# Substitutions in a nanobody against a Photobacterium sulfurtransferase

The target was a rhodanese-related sulfurtransferase from Photobacterium.

Target sequence: MKKTRSLTALLFAIFPAISFAKNVTPDEFWQIEKAQQPLIIDVRTPEEFNESHLANAINIPFDQITTIENYLNDKSKPILLYCRSGRRAELAENTLYTLGYKETFNGMSYQLLQTAKPKD

Starting nanobody, numbered sequentially along the chain: QLQLVESGGGLVQAGGSLRLSCTASGSIEYAGWFRQGPGKEREFVAVILWSDGDAYYVDSVKGRFTISRDNAKNTLYLQMNSLKSEDTAVYYCAALEDYDSDYFYWGKGTRVTVSS

Modelled complex:
């Protein structure tokens, strides 16, 4: 009887880090904002937020994002996130996923989004 | 203060190609291209995250334009293929600096004209 020596051996551990983080372009960000009435979260520091931020955004620093449950119980509501460059927003998205929030979108950068905001 | 210098604009026939370059004087966290067509508002074209090279495009240029960077030359590129008359614009390089700056820095722009 032949031994089948399968070389499936080295599927290391690829739990695909299924990141449900989804980076969106400014066009997509503003389209979602207009069409879906999302919760907009600025995950920068309070100091950055107080200097300037997107209209209608709330400030929840990325390392405090678990407090989202004080603001939003409906975990199916769309959430738009942004920070300085997108990295803090990605970390926040990963935490939101573990809390069961299903529709998060990473707009990456305040400056990118503000610069590309439609005038309408 | 970060300086950005674009080059590579010019006149090209529809269906043609151009490559834009933007050289930066300092460290970049991410950078991209915007454009402003005649009588239009400035619009987003493409952005690249400098650390990993992930790139994002406005829908109207997907499959035709490619943004890339060269870390050694501190240079951003936009390869523009299958050009259309609607791509006629001044193209601006923009970048967020790698440290505490909260502002985009902008190049002065390079003109691209696509003729039929």
């Amino acid at each position: 009887m032949k031994k089948t020596r399968s070389l499936t051996a080295l599927l290391f551990a690829i739990f695909p880090a299924i990141s449900f983080a989804k980076n969106v372009t400014p066009d997509e960000f503003w389209q979602i904002e207009k069409a879906q009435q999302p919760l907009i979260i600025d995950v920068r520091t309070p100091e950055e937020f107080n200097e300037s931020h997107l209209a209608n955004a709330i400030n929840i620093p990325f390392d405090q994002i678990t407090t989202i449950e004080n603001y939003l119980n409906d975990k199916s509501k769309p959430i738009l996130l942004y920070c300085r460059s997108g990295r803090r927003a990605e970390l926040a998205e990963n935490t939101l996923y573990t809390l069961g929030y299903k529709e998060t979108f990473n707009g990456m950068s305040y400056q990118l989004l503000q610069t590309a905001k439609p005038k309408d | 203060q970060l300086q950005l210098v674009e080059s590579g604009g010019g006149l090209v026939q529809a269906g043609g190609s151009l490559r834009l370059s933007c050289t930066a004087s300092g460290s970049i966290e991410y950078a991209g291209w915007f454009r402003q067509g005649p009588g239009k508002e400035r619009e987003f074209v493409a952005v690249i995250l400098w650390s990993d090279g992930d790139a994002y495009y406005v829908d109207s240029v997907k499959g035709r334009f490619t943004i890339s960077r060269d870390n050694a030359k501190n240079t951003l590129y936009l390869q523009m293929n299958s050009l259309k008359s609607e791509d006629t614009a001044v193209y601006y390089c923009a970048a967020l600096e790698d440290y505490d700056s909260d502002y985009f820095y902008w190049g002065k722009g390079t003109r691209v004209t696509v003729s039929s």

All structures and binding effects described here came from computational prediction, not laboratory measurement.

Round 1. Changing the binder's tyrosine 56 to phenylalanine yielded a far looser predicted binder than the start. Tyr56 had hydrogen-bonded to the target's Asn23 and rested against both Asn23 and Met108, whereas the variant could not be placed reliably on the target. Phenylalanine keeps the ring but lacks the hydroxyl, which suggests that the hydrogen bond mattered.

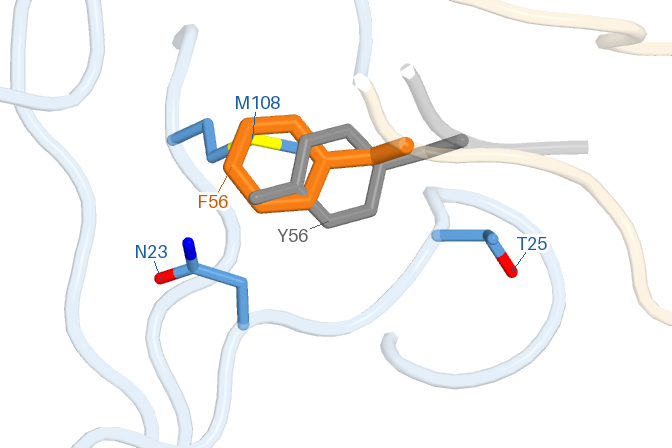
Tyrosine 56 to phenylalanine, with the old side chain in gray, the new one in orange, and target Asn23, Thr25 and Met108 in blue. In every panel, a dashed line is a polar contact in that particular model; the description keeps to bonds found in a majority of the models.

Round 2. Aspartate 100 to tyrosine, together with phenylalanine 104 to asparagine, appeared to impair predicted binding severely. Asp100 had only grazed the target's Arg84, while Phe104 had lain against its Gln111 and Leu112. No dependable binding arrangement emerged, and either the added bulk at 100 or the lost hydrophobic ring at 104 could have been responsible.

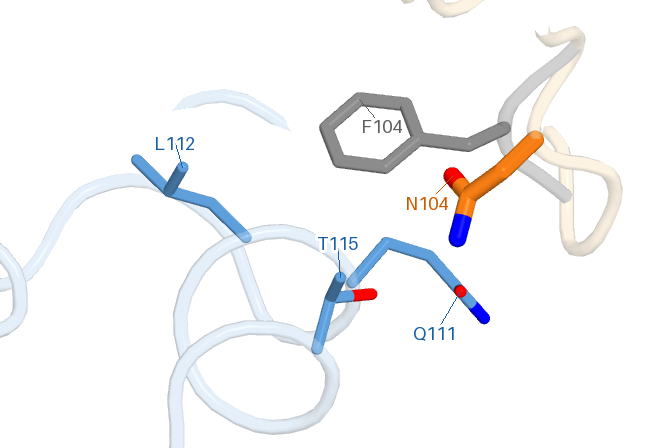
Phenylalanine 104 to asparagine, overlaid on the earlier design's pose, with target Gln111, Leu112 and Thr115.

Round 3. Following the substitution of glutamate 29 to isoleucine, the nanobody was predicted to bind much less tightly. Glu29 had formed a salt bridge with the target's Arg84 and a hydrogen bond to its Ser85. An isoleucine side chain can make neither, a plausible cost, although the variant's placement was too uncertain to interpret.

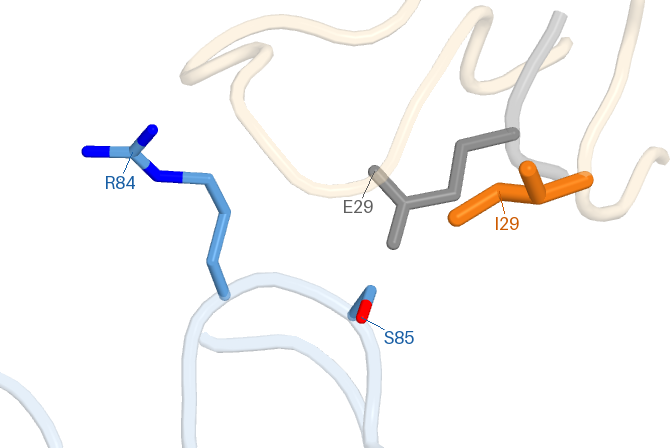
Glutamate 29 to isoleucine beside target Arg84 and Ser85.

Round 4. Aspartate 100 to serine yielded a binder predicted to be about equivalent to the running best, still the starting design. Both residues merely brushed the target's Arg84, so the negative charge here probably contributed little. The substitution was not kept.

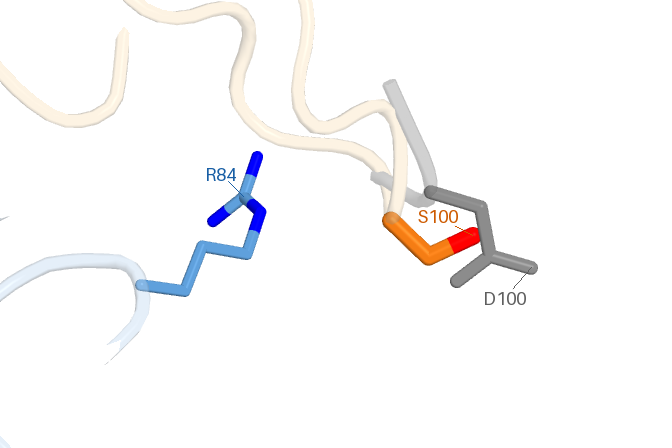
Aspartate 100 to serine beside target Arg84.

Round 5. Leucine 96 to isoleucine appeared to impair modelled binding. Leu96 had leaned against the target's Arg84, and with isoleucine the prediction settled on no trustworthy arrangement. Branching closer to the backbone may have fitted this spot less well, though no contacts were available to confirm it.

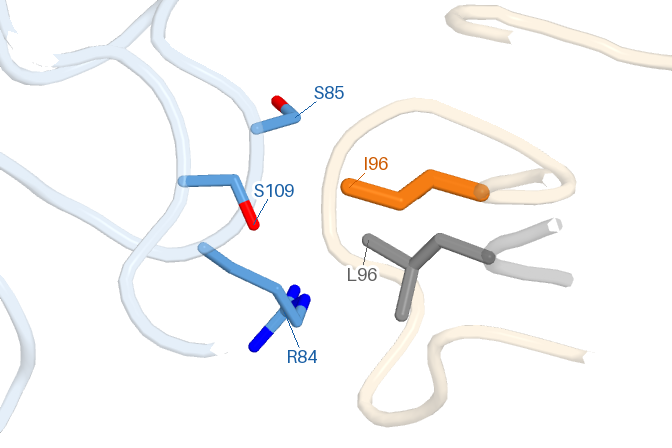
Leucine 96 to isoleucine with target Arg84, Ser85 and Ser109.

Round 6. Following aspartate 54 to arginine and tyrosine 103 to asparagine, the nanobody was predicted to bind far more tightly, and it became the running best. Asp54 had made no lasting contact, but the longer, positively charged Arg54 formed a salt bridge with the target's Glu90. Tyr103 had skimmed the target's Gln111, while Asn103 had no regular partner. Elsewhere, the binder's Tyr30 gained a hydrogen bond to the backbone of target Leu112, and its Val47 and Leu96 settled against Leu112 and Gln111, respectively. This round alone could not divide the credit.

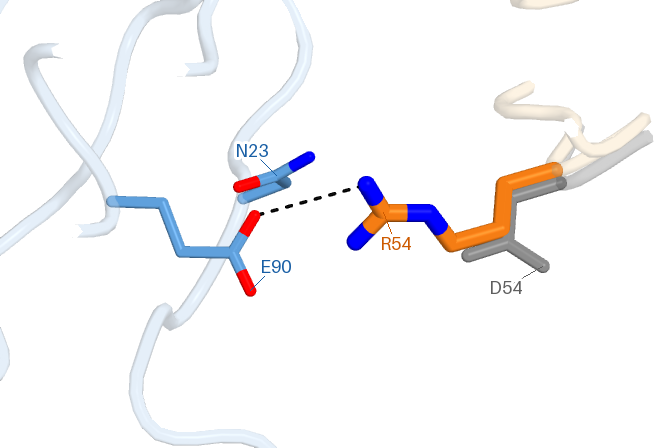
Aspartate 54 to arginine with target Asn23 and Glu90.

Round 7. Arginine 54 to serine, applied to the new running best, yielded a looser binder in the prediction. The salt bridge to the target's Glu90 disappeared, as did the contact between binder Leu96 and target Gln111. Short, neutral serine found no replacement, supporting the idea that the charge pair had helped.

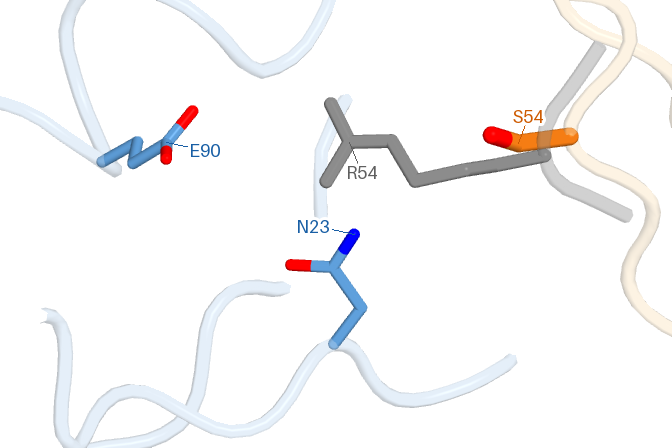
Arginine 54 to serine with target Asn23 and Glu90.

Round 8. Reverting asparagine 103 to tyrosine appeared to impair computed binding greatly. Where Asn103 had lacked a steady partner, Tyr103 made glancing contact with the target's Glu51 and Gln111. Meanwhile, the binder's Val47 and Leu96 lost their contacts with target Leu112 and Gln111. Asparagine's advantage in this design therefore seemed indirect, perhaps acting through loop shape.

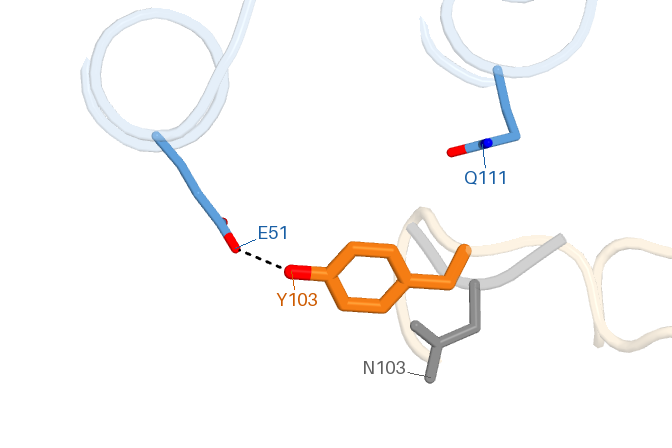
Asparagine 103 to tyrosine near target Glu51 and Gln111.

Round 9. Following glutamate 29 to serine and leucine 96 to alanine, the nanobody was expected to bind much less tightly. Ser29 lost glutamate's hold on the target's Arg84 and Ser85, and Ala96 sat against Ser85 instead of Arg84 and Gln111. The whole binder shifted: its Tyr56 met target Thr25, but its Tyr30 and Val47 gave up contacts around target Ser109 and Leu112.

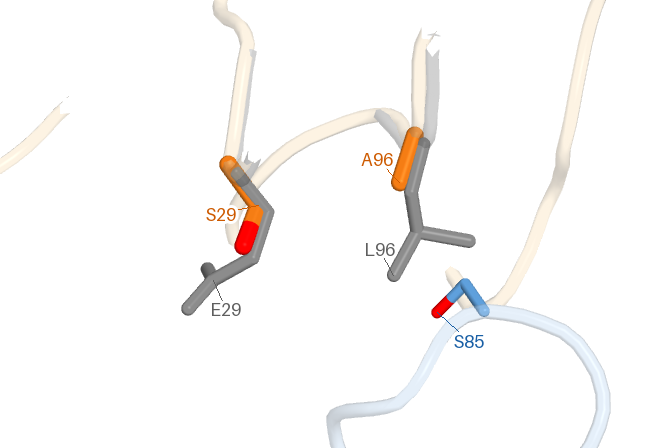
Leucine 96 to alanine and glutamate 29 to serine near target Ser85, with the old binder overlaid on the new pose.

Round 10. Glutamate 29 to serine with leucine 96 to glycine yielded a binder computed to be roughly equivalent to the running best, and neither substitution was kept. Ser29 only grazed the target's Arg84 and Ser85, Gly96 made no persistent contact, and the binder's Tyr30 and Phe44 lost interactions with target Leu112. In possible compensation, binder Asp102 formed a salt bridge with target Arg44 and escaped the like charge of Glu51, while binder Phe104 reached Leu112. Only glycine versus alanine separated this variant from the previous one, so backbone flexibility may have allowed the rearrangement.

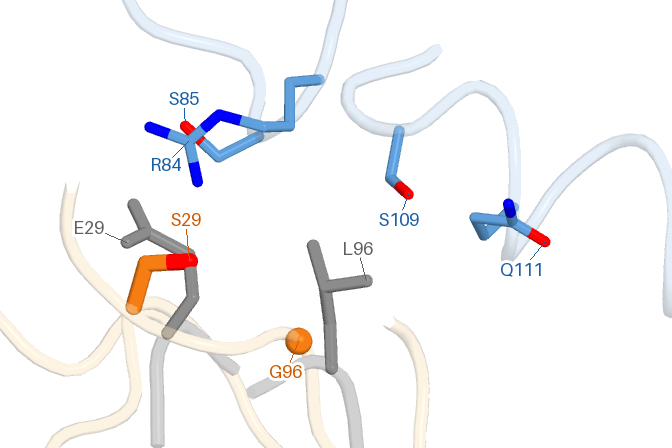
Glutamate 29 to serine and leucine 96 to glycine with target Arg84, Ser85, Ser109 and Gln111.

Round 11. Glutamate 29 to aspartate plus tyrosine 99 to tryptophan appeared to weaken predicted binding sharply. The shorter Asp29 kept the salt bridge to the target's Arg84 but lost its contacts with Ser85, and Trp99 lacked the backbone hydrogen bond that had linked Tyr99 to Arg84. Binder Leu96 also left target Gln111, although binder Phe104 gained contact with Leu112. Either substitution could have caused the decline.

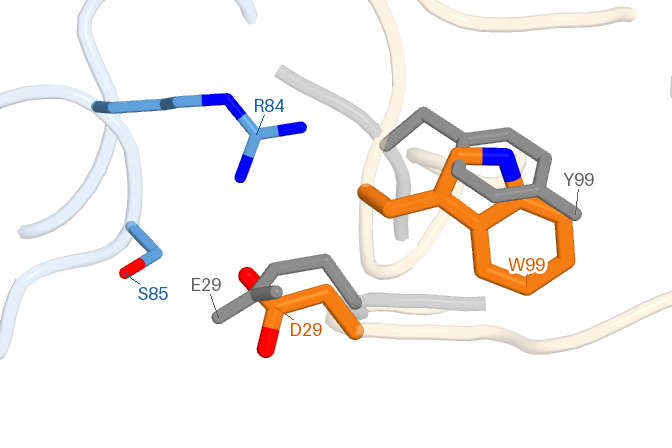
Glutamate 29 to aspartate and tyrosine 99 to tryptophan beside target Arg84 and Ser85.

Round 12. Following arginine 54 to asparagine and glutamate 97 to lysine, the nanobody was predicted to bind far less tightly, and its position on the target became uncertain. Asparagine could not preserve the salt bridge to target Glu90. Glu97 had shared a backbone hydrogen bond with target Arg84, so lysine may also have brought two positive charges together.

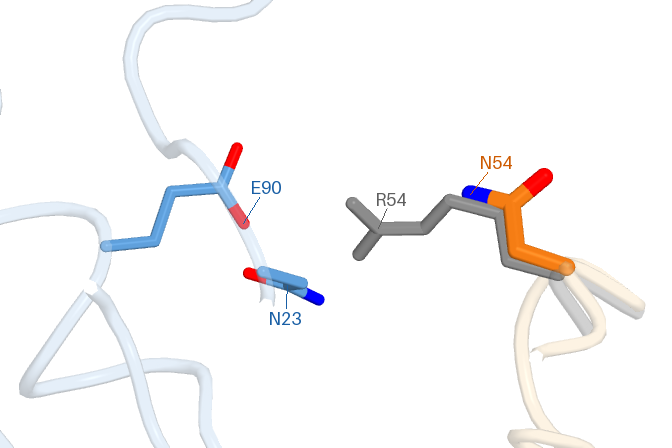
Arginine 54 to asparagine, overlaid on the earlier design's pose, with target Asn23 and Glu90.

Round 13. Leucine 49 to tyrosine and asparagine 103 to tyrosine yielded a tighter predicted binder, which became the running best. Leu49 had scarcely reached the target's Ser85 and Met108, whereas Tyr49 pressed against both and hydrogen-bonded to the Ser85 backbone. Neither residue at 103 held a steady contact. Binder Glu41 gained a hydrogen bond to the backbone of target Lys119, while the binder's Arg54 lost its salt bridge and its Tyr30 and Phe44 lost interactions with Leu112. Only Tyr49 distinguished this design from the poorly ranked variant of round 8, which pointed to it as the source of the gain.

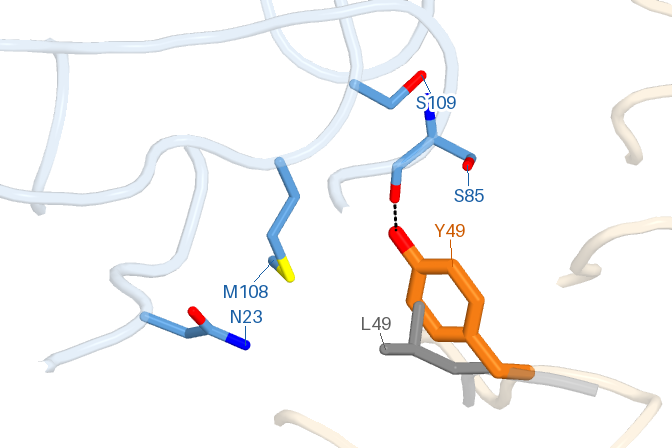
Leucine 49 to tyrosine with target Asn23, Ser85, Met108 and Ser109.

Round 14. Phenylalanine 104 to leucine appeared to improve modelled binding and was carried forward. Leucine lay against the target's Gln111, as phenylalanine had, and the binder's Glu29 lost its salt bridge with target Arg84. These contacts did not explain the improvement.

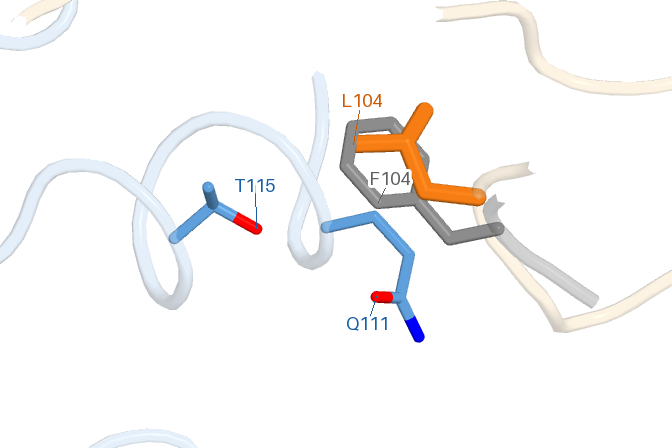
Phenylalanine 104 to leucine beside target Gln111 and Thr115.

Round 15. Following tyrosine 103 to arginine, the nanobody was expected to bind about as tightly as the running best. Each side chain only skimmed the target's Gln111, apparently leaving the new charge little to do. Tyr103 stayed.

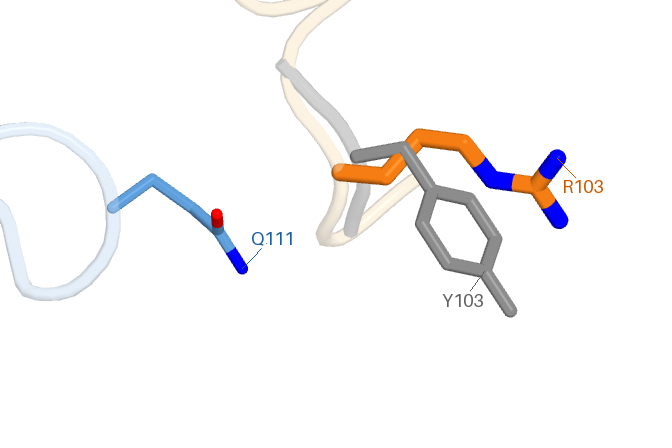
Tyrosine 103 to arginine near target Gln111.

Round 16. Glutamate 29 to arginine with leucine 96 to methionine yielded a far looser predicted binder. In the running best, Glu29 hydrogen-bonded to the target's Ser85 and paired with its Arg87, while Leu96 rested on its Arg84. The variant had no reliable placement. Repulsion between arginines was a plausible cause, but methionine's share could not be separated.

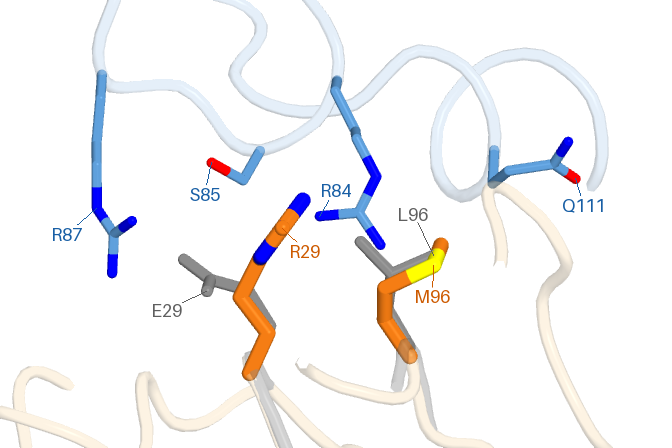
Glutamate 29 to arginine and leucine 96 to methionine, overlaid on the earlier design's pose, with target Arg84, Ser85, Arg87 and Gln111.

The best design overall came from round 14, with a confidently modelled interface and far better predicted binding than the start. It carried leucine 49 to tyrosine, aspartate 54 to arginine and phenylalanine 104 to leucine.

Final sequence: QLQLVESGGGLVQAGGSLRLSCTASGSIEYAGWFRQGPGKEREFVAVIYWSDGRAYYVDSVKGRFTISRDNAKNTLYLQMNSLKSEDTAVYYCAALEDYDSDYLYWGKGTRVTVSS

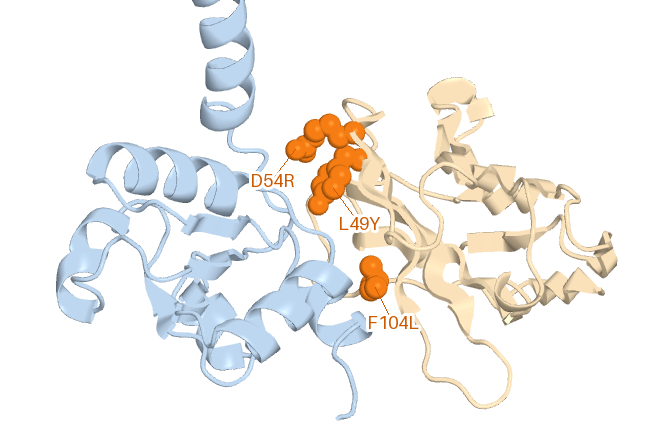
The final complex, with the target in pale blue, the binder in pale orange and the side chains that differ from the start as orange spheres.

Against this target, the predictions favored tyrosines at binder positions 49 and 56, both lying against target Met108 and hydrogen-bonding to Ser85 and Asn23, respectively. Near the target's Arg84 and Arg87, they favored glutamate at 29 and leucine at 96, alongside backbone hydrogen bonds involving binder Glu97 and Ser101, although serine at 29 paired with glycine at 96 was tolerated. Leucine was preferred to phenylalanine at 104. Arginine was preferred to serine at 54, though its bridge to Glu90 did not persist. The binder's Tyr30, Phe34, Val47 and Trp106 covered the target's surface around Leu112 and Thr115 but were never varied.

The predictions argued against removing the hydroxyl at 56, placing isoleucine at 29 or 96, and pairing serine at 29 with alanine at 96. Positive charge at 29 or 97 also looked unfavorable, on the weaker evidence of paired substitutions. Position 103 called for care, since tyrosine there was costly in one design yet present in the best.